# Fitting a minibinder to a glyoxalase-related protein

The binder covers a patch of strands and loops, mixing hydrophobic, polar and charged side chains, on the glyoxalase-related protein domain-containing protein of Ketogulonicigenium vulgare.

Target sequence: MARIDHLKTEARALRAQNPHLTHSAALESVAQSHGYRDWNTASADAQRPLELGAPVAGHYLGHAFTGRLLDVQTLDASGRQRLTVQFDTPIDVVESQHFSAYRQRATATVEANGVSPARLGNGTPQMQIWRDSRRM

Starting binder, a helical protein of 84 residues: NPVIEDITANVARLAVLEEDFEFFKKVHKKAIRAVLRYLKEQVKSGELSKKEARKLKREFFRAMRIIFKINEKKNAKLEKEANQ

Predicted starting complex, target first:
């Protein structure tokens, strides 16, 4: 749904490295780096719902991923969804030297903005997900 | 014991978040196997007595039982929400 926040985050990072860029110029630059004509086009695409089979990207338990949306379940009128993602590359979800647990797919609940309300202890969302416009 | 604590903490972290109970059961089982292997090796090398290893095992399984119930309850709640 409203999955534009990752692009806004990129734009803020771009401005931090290029202080003379205006906020508007940074947004346009980031949109173009993602293959959109301009920011308005990227913003409109981010409002489109995620559909089954869509190429997606994001972070799961702090691990960056690309993958495909295998299942979407709407949970209520607020726009919460339970998503199942097939990762392109398996993620080791265990941060230990003593054992590992790789998974190729994961299920998480996200709000309409594509961000899980559930967080790791350091504040990282369980999942943040958006449409992978570079692979559409 | 830092090894057991590390393994336990990782399972506990996932117990709070994991929305796939079957996958969580797999992680829980892998953690148990890892600790049992570790304890066997520590007794064989003489770094732990059998008595010490038995005490650590009991404490670990008590913690793992609590951790298991946390994820079991989380997934039961998620199942109810999905059916509304």
């Amino acid at each position: 749904m409203a999955r534009i926040d990752h692009l806004k985050t990129e734009a803020r990072a771009l401005r931090a490295q290029n202080p003379h860029l205006t906020h508007s110029a940074a947004l346009e630059s980031v949109a173009q780096s993602h293959g959109y004509r301009d920011w308005n086009t990227a913003s409109a695409d981010a409002q489109r719902p995620l559909e089954l089979g869509a190429p997606v990207a994001g972070h799961y338990l702090g691990h960056a991923f690309t993958g495909r949306l295998l299942d979407v379940q709407t949970l209520d009128a607020s726009g919460r969804q339970r998503l199942t993602v097939q990762f392109d590359t398996p993620i080791d979800v265990v941060e230990s030297q003593h054992f590992s647990a790789y998974r190729q797919r994961a299920t998480a609940t996200v709000e309409a903005n594509g961000v899980s309300p559930a967080r790791l202890g350091n504040g990282t969302p369980q999942m943040q997900i958006w449409r992978d416009s570079r692979r559409m | 014991n830092p090894v057991i604590e590390d393994i336990t903490a990782n399972v506990a972290r996932l117990a709070v978040l994991e929305e796939d109970f079957e996958f969580f059961k797999k992680v829980h089982k892998k953690a148990i196997r890892a600790v049992l292997r570790y304890l066997k090796e520590q007794v064989k090398s003489g770094e732990l007595s059998k008595k010490e290893a038995r005490k650590l095992k009991r404490e670990f399984f008590r913690a793992m039982r609590i951790i298991f119930k946390i994820n079991e309850k989380k997934n039961a709640k998620l199942e109810k929400e999905a059916n509304q």

Every structure and binding outcome here comes from computation, not experiment. Each round mutates the best design so far, and only improvements carry forward.

## Round 1: I7A

Does the I7A variant lose affinity for the target?

No, predicted affinity is preserved. In helix 1, binder I7 rests against target H98 and F99, whereas alanine only grazes F99. Binder D6 also loses its packing with H98. These contacts appear dispensable, but removing them gains nothing, so I7 stays.

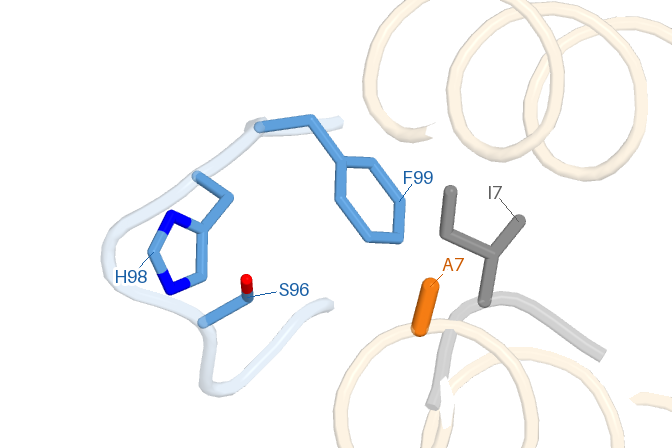
I7A beside target S96, H98 and F99, with the old side chain gray, the new one orange and target residues blue. These views use one predicted model apiece and draw its polar contacts as dashes; only those that persist from model to model count as bonds in the text.

## Round 2: E19T, D20I and F23W

In what direction, if any, would E19T, D20I and F23W move binding?

Downward, in the prediction. In the binder's loop, E19 gives up a salt bridge to target R82, hydrogen bonds to T109 and packing along T107 to T109. Binder D20 loses its salt bridge to target R103. In helix 2, tryptophan keeps F23's contacts with target V93 and R103 and adds A101. The lost polar contacts may outweigh that gain, though no mutation is tested alone.

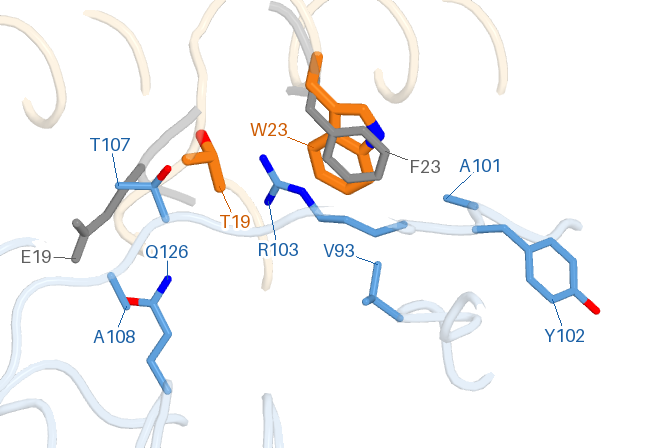
F23W and E19T near target V93, A101, R103 and T107.

## Round 3: D6N

Does D6N hold the target more firmly than the best design so far?

No, it is predicted to hold about as firmly. Asparagine preserves this helix 1 position's hydrogen bond to target S96 and its contact with H98, losing only the packing against S96. The negative charge seems unnecessary, but D6 remains.

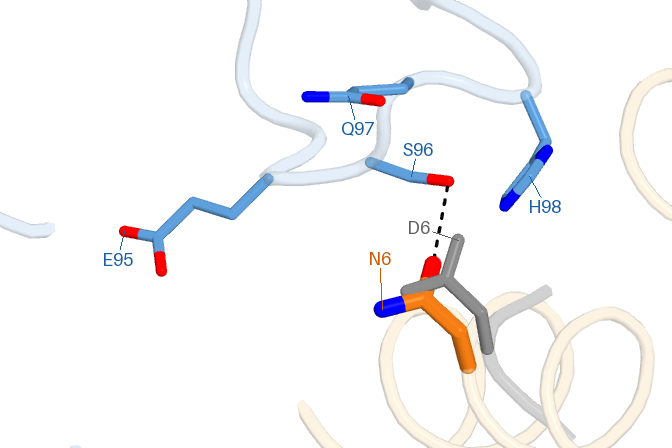
D6N beside target S96 and H98.

## Round 4: D6Y

If the binder carried D6Y, would binding get stronger?

No, it is expected to weaken. Tyrosine trades the hydrogen bond to target S96 for one to the E95 backbone, and lies against E95 and S96, leaving H98. New contacts from binder K30, A34 and R37 to target F99 or H98 do not compensate. Together with D6N, this suggests that a small polar side chain fits best.

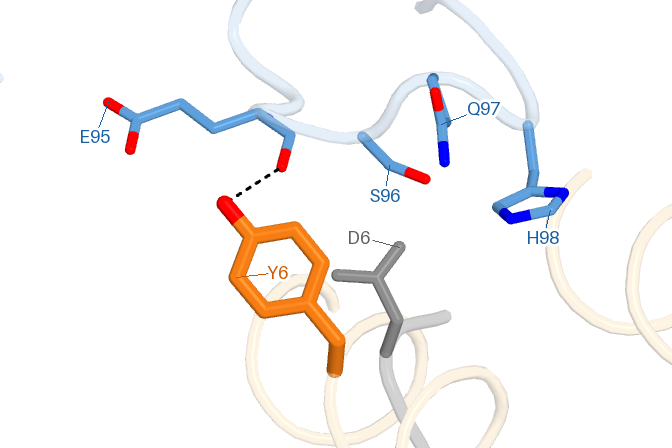
D6Y near target E95, S96 and H98.

## Round 5: E79D

Is the E79D version a better binder than the best design so far?

No, they are computed to be on par. In helix 3, E79 only brushes target R82, while the shorter aspartate forms a salt bridge with it. Binder D6 meanwhile loses packing against target S96. A new charge pair does not guarantee a gain, and E79 stays.

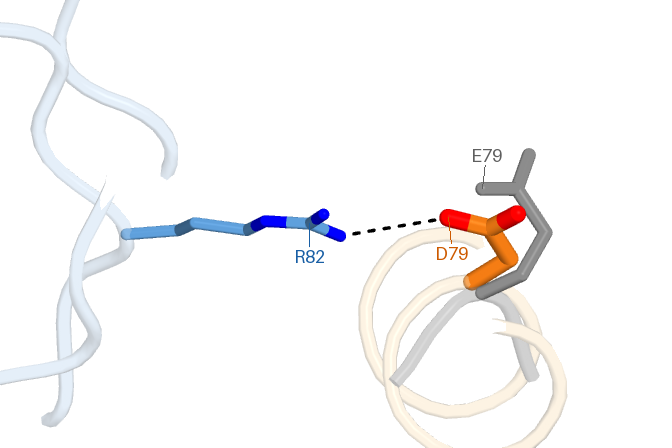
E79D beside target R82.

## Round 6: K74L

Does K74L cost the binder affinity?

No, predicted affinity rises, and this becomes the best design so far. Neither lysine nor leucine at this helix 3 position keeps in contact with the target, although binder R13 gains a salt bridge to target E95. Leucine favors helices and might steady the binder's fold, but the contacts do not establish a cause.

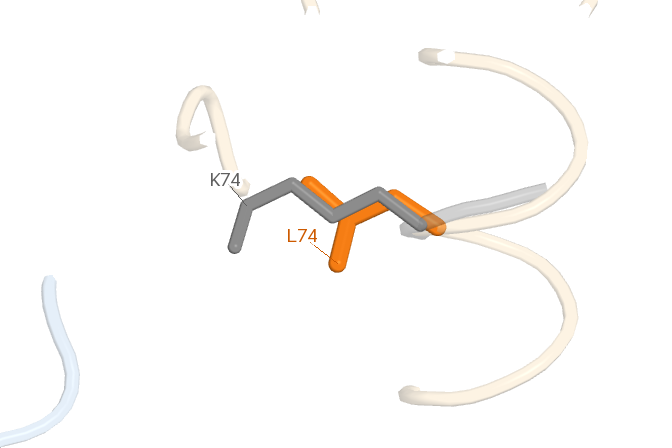
K74L, with no target residue close enough to draw.

## Round 7: E18Q, F23W and K30V

Which way, if any, would E18Q, F23W and K30V shift binding?

Predicted binding goes down. Glutamine replaces loop residue E18's salt bridge to target R103 with hydrogen bonds to Y60 and R103. In helix 2, valine loses K30's hydrogen bond to the target S100 backbone and most of its contact with F99. Tryptophan again reaches target A101, while binder V11 and V27 gain packing. Losing the charge pair or the lysine's reach could matter, but their effects cannot be separated here.

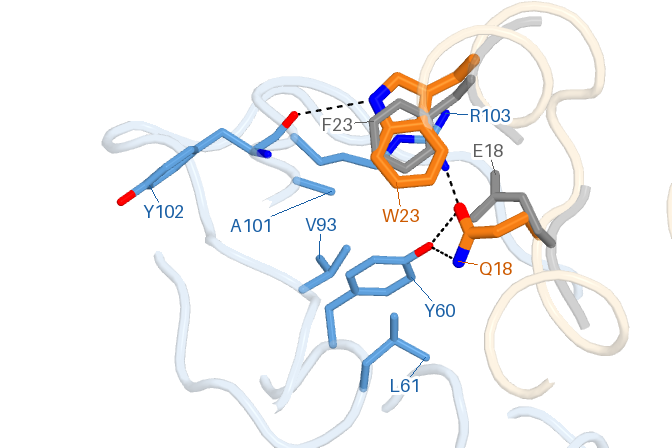
F23W and E18Q among target Y60, V93, A101 and R103.

## Round 8: E18W

Is the target bound more firmly with E18W?

No, less firmly, as modelled. Tryptophan lies against target V93 and R103, and binder D20 also gains packing with R103, but the salt bridge from E18 disappears. Hydrophobic bulk seems a poor substitute for an acid facing this arginine.

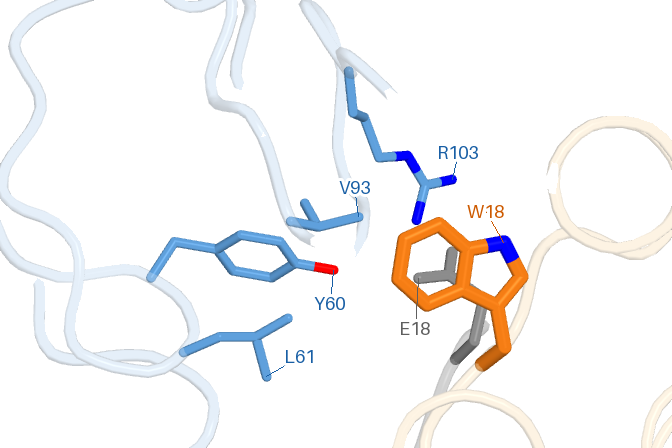
E18W near target Y60, V93 and R103.

## Round 9: R13Y, K26I and L78E

Would R13Y, K26I and L78E strengthen binding?

No, it is predicted to weaken greatly. In helix 1, tyrosine keeps R13's contact with target L120 and hydrogen-bonds to the V93 backbone, but loses the salt bridge and packing with E95. Binder L17 also stops packing against target Q126. K26I removes a faint helix 2 contact with target Y102, and L78E in helix 3 only skims target R82 and T109. Position 13 changes most visibly, yet any of the mutations could contribute.

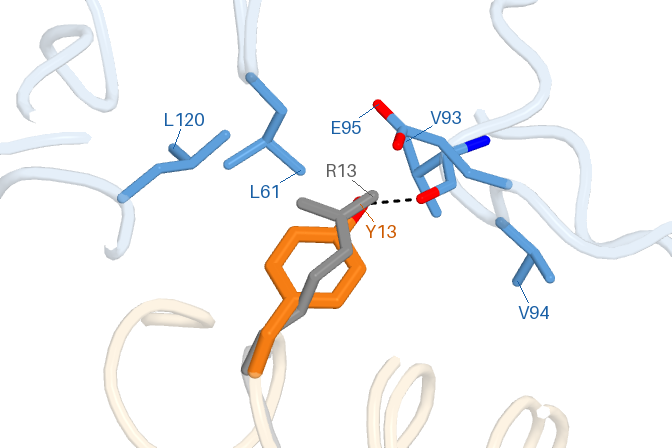
R13Y beside target V93, E95 and L120.

## Round 10: K30F

Does K30F make a better binder than the best design so far?

No, it makes a poorer one in the prediction. Binder K30 lies along target F99 and hydrogen-bonds to the S100 backbone. Phenylalanine, whose ring cannot donate that bond, settles against target A101 instead. A flexible side chain with a polar tip may suit this spot better.

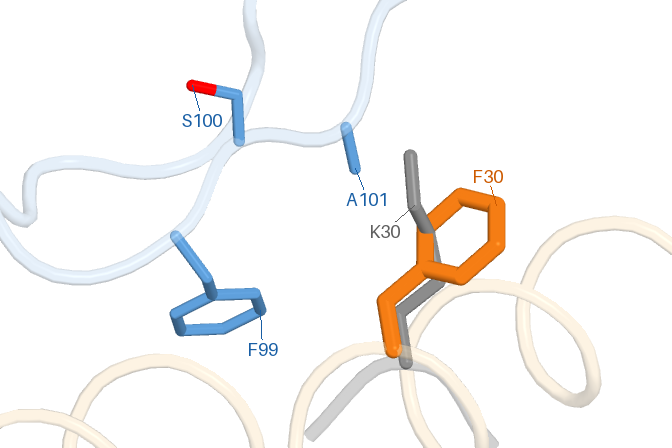
K30F near target F99, S100 and A101.

## Round 11: I7F

Does the I7F variant lose affinity?

Yes, computed affinity falls. Phenylalanine meets target H98 and F99 just as isoleucine does, but binder A34 loses contact with F99. Since alanine is tolerated at position 7, the likely problem is bulk disturbing how the helices sit around the target's ring.

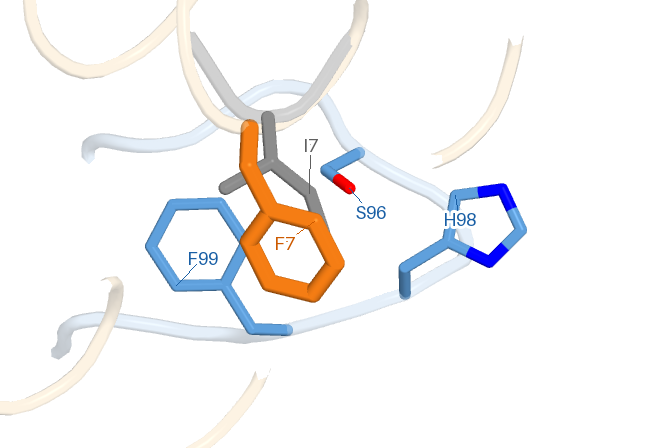
I7F beside target H98 and F99.

## Round 12: L17N

In what direction, if any, would L17N move binding?

Sharply downward, by prediction. In helix 1, L17 nestles against target L61, L120 and Q126. Asparagine retains the packing and backbone hydrogen bond with Q126 but loses the leucines, and binder R13 also leaves L120. A new hydrogen bond from binder E18 to target Y60 does not compensate. This greasy patch appears to need a hydrophobic partner.

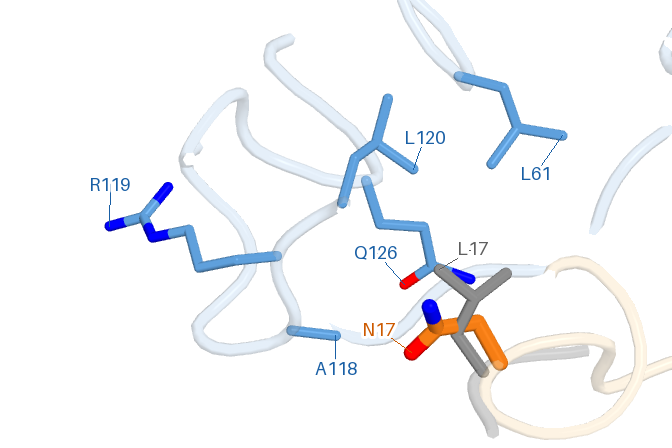
L17N among target L61, L120 and Q126.

## Round 13: A31R

Does A31R leave the target more firmly bound?

No, predicted binding is far less firm. Binder A31, in helix 2, sits against target F99. The arginine variant cannot be placed reliably on the target, so its contacts are unknown. A long, charged side chain probably lacks room where a methyl group fits.

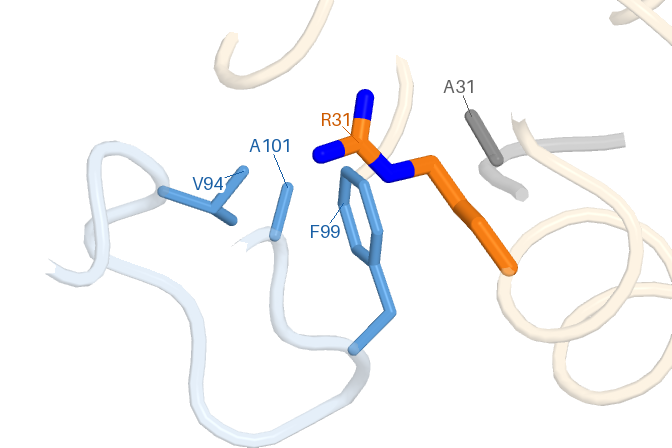
A31R, laid onto the earlier design's pose, near target V94, F99 and A101.

## Round 14: E18D, F23Y and H28M

If the binder carried E18D, F23Y and H28M, would binding get stronger?

Yes, it is predicted to strengthen, and all three carry forward. Aspartate preserves the loop's salt bridge to target R103. Tyrosine stays against R103 while exchanging target V93 for R105, a more polar neighbor that may suit its hydroxyl. Position 28, in helix 2, has no lasting target contact before or after.

Elsewhere, binder E19 trades its salt bridge with target R82 for a hydrogen bond to Q126. Binder N10 shifts from target F99 to S96, binder V27 gains target A101, and binder R13 leaves target L120. No single mutation can be credited.

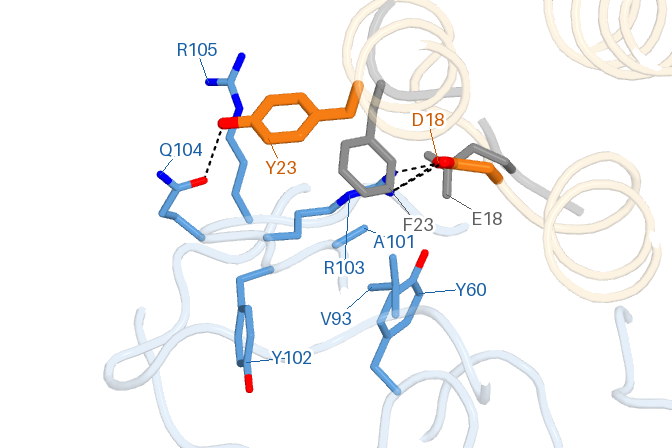
F23Y and E18D near target V93, R103 and R105.

## Round 15: D18H

Is the D18H version a better binder than the best design so far?

No, it is modelled as poorer. Histidine loses the salt bridge to target R103 and only grazes A118. Binder E19 also loses its packing with target T107 and its hydrogen bond to Q126, although binder R13 regains contacts. As with E18W, the result points to a need for negative charge.

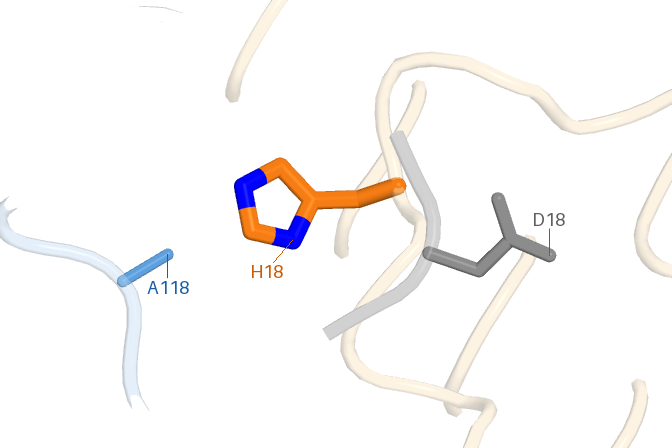
D18H near target A118, with the old binder laid onto the new pose.

## Round 16: D20E, Y23F and R62K

Does the variant with D20E, Y23F and R62K lose affinity?

Yes, predicted affinity drops. Binder D20 only skims target R105 and T107, whereas the longer glutamate hydrogen-bonds to target Y60 and pairs with R103. Binder D18 loses its own bridge to R103, suggesting that the acids compete. Phenylalanine leaves target R105 for V93 and A101, and binder L17 loses its hydrogen bond to target Q126. Position 62, in helix 3, makes no stable target contact either way. Each mutation's share remains unresolved.

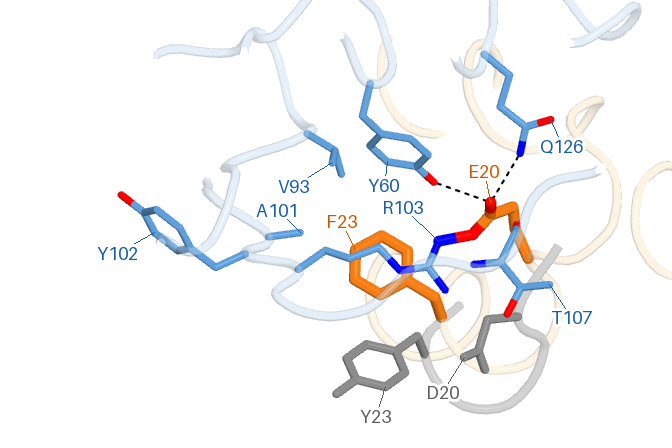
Y23F and D20E among target Y60, V93, A101 and R103.

## What does this target want from a binder?

The best design overall carries E18D, F23Y, H28M and K74L. It is predicted to bind far better than the start, with a confidently modelled interface.

Final sequence: NPVIEDITANVARLAVLDEDFEYFKKVMKKAIRAVLRYLKEQVKSGELSKKEARKLKREFFRAMRIIFKINEKLNAKLEKEANQ

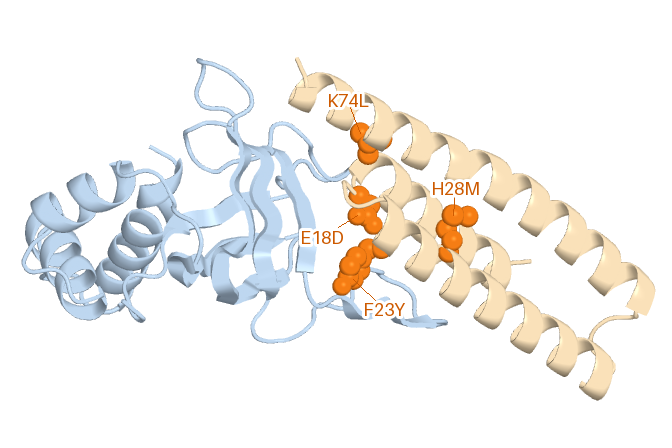
The final complex, with the target pale blue, the binder pale orange and the side chains of E18D, F23Y, H28M and K74L as orange spheres.

The predictions favor a hydrophobic residue at binder position 17, against target L61 and L120, followed by an acid at 18 to pair with target R103. Around target S96, H98 and F99, they favor a small polar residue at binder position 6, a modest aliphatic one at 7, lysine at 30 and alanine at 31. Leucine at 74 appears to help indirectly.

Combined mutations give less certain support to binder R13 beside target E95, binder E19 bonding to target T109 and Q126, and binder Y23 against target R103 and R105.

The predictions argue against the aromatic replacements tried at binder positions 6, 7 and 30, against removing the charge at 18, and most strongly against asparagine at 17 or arginine at 31. Extra contacts alone do not reliably improve predicted binding; the size and chemistry of each side chain seem to matter more.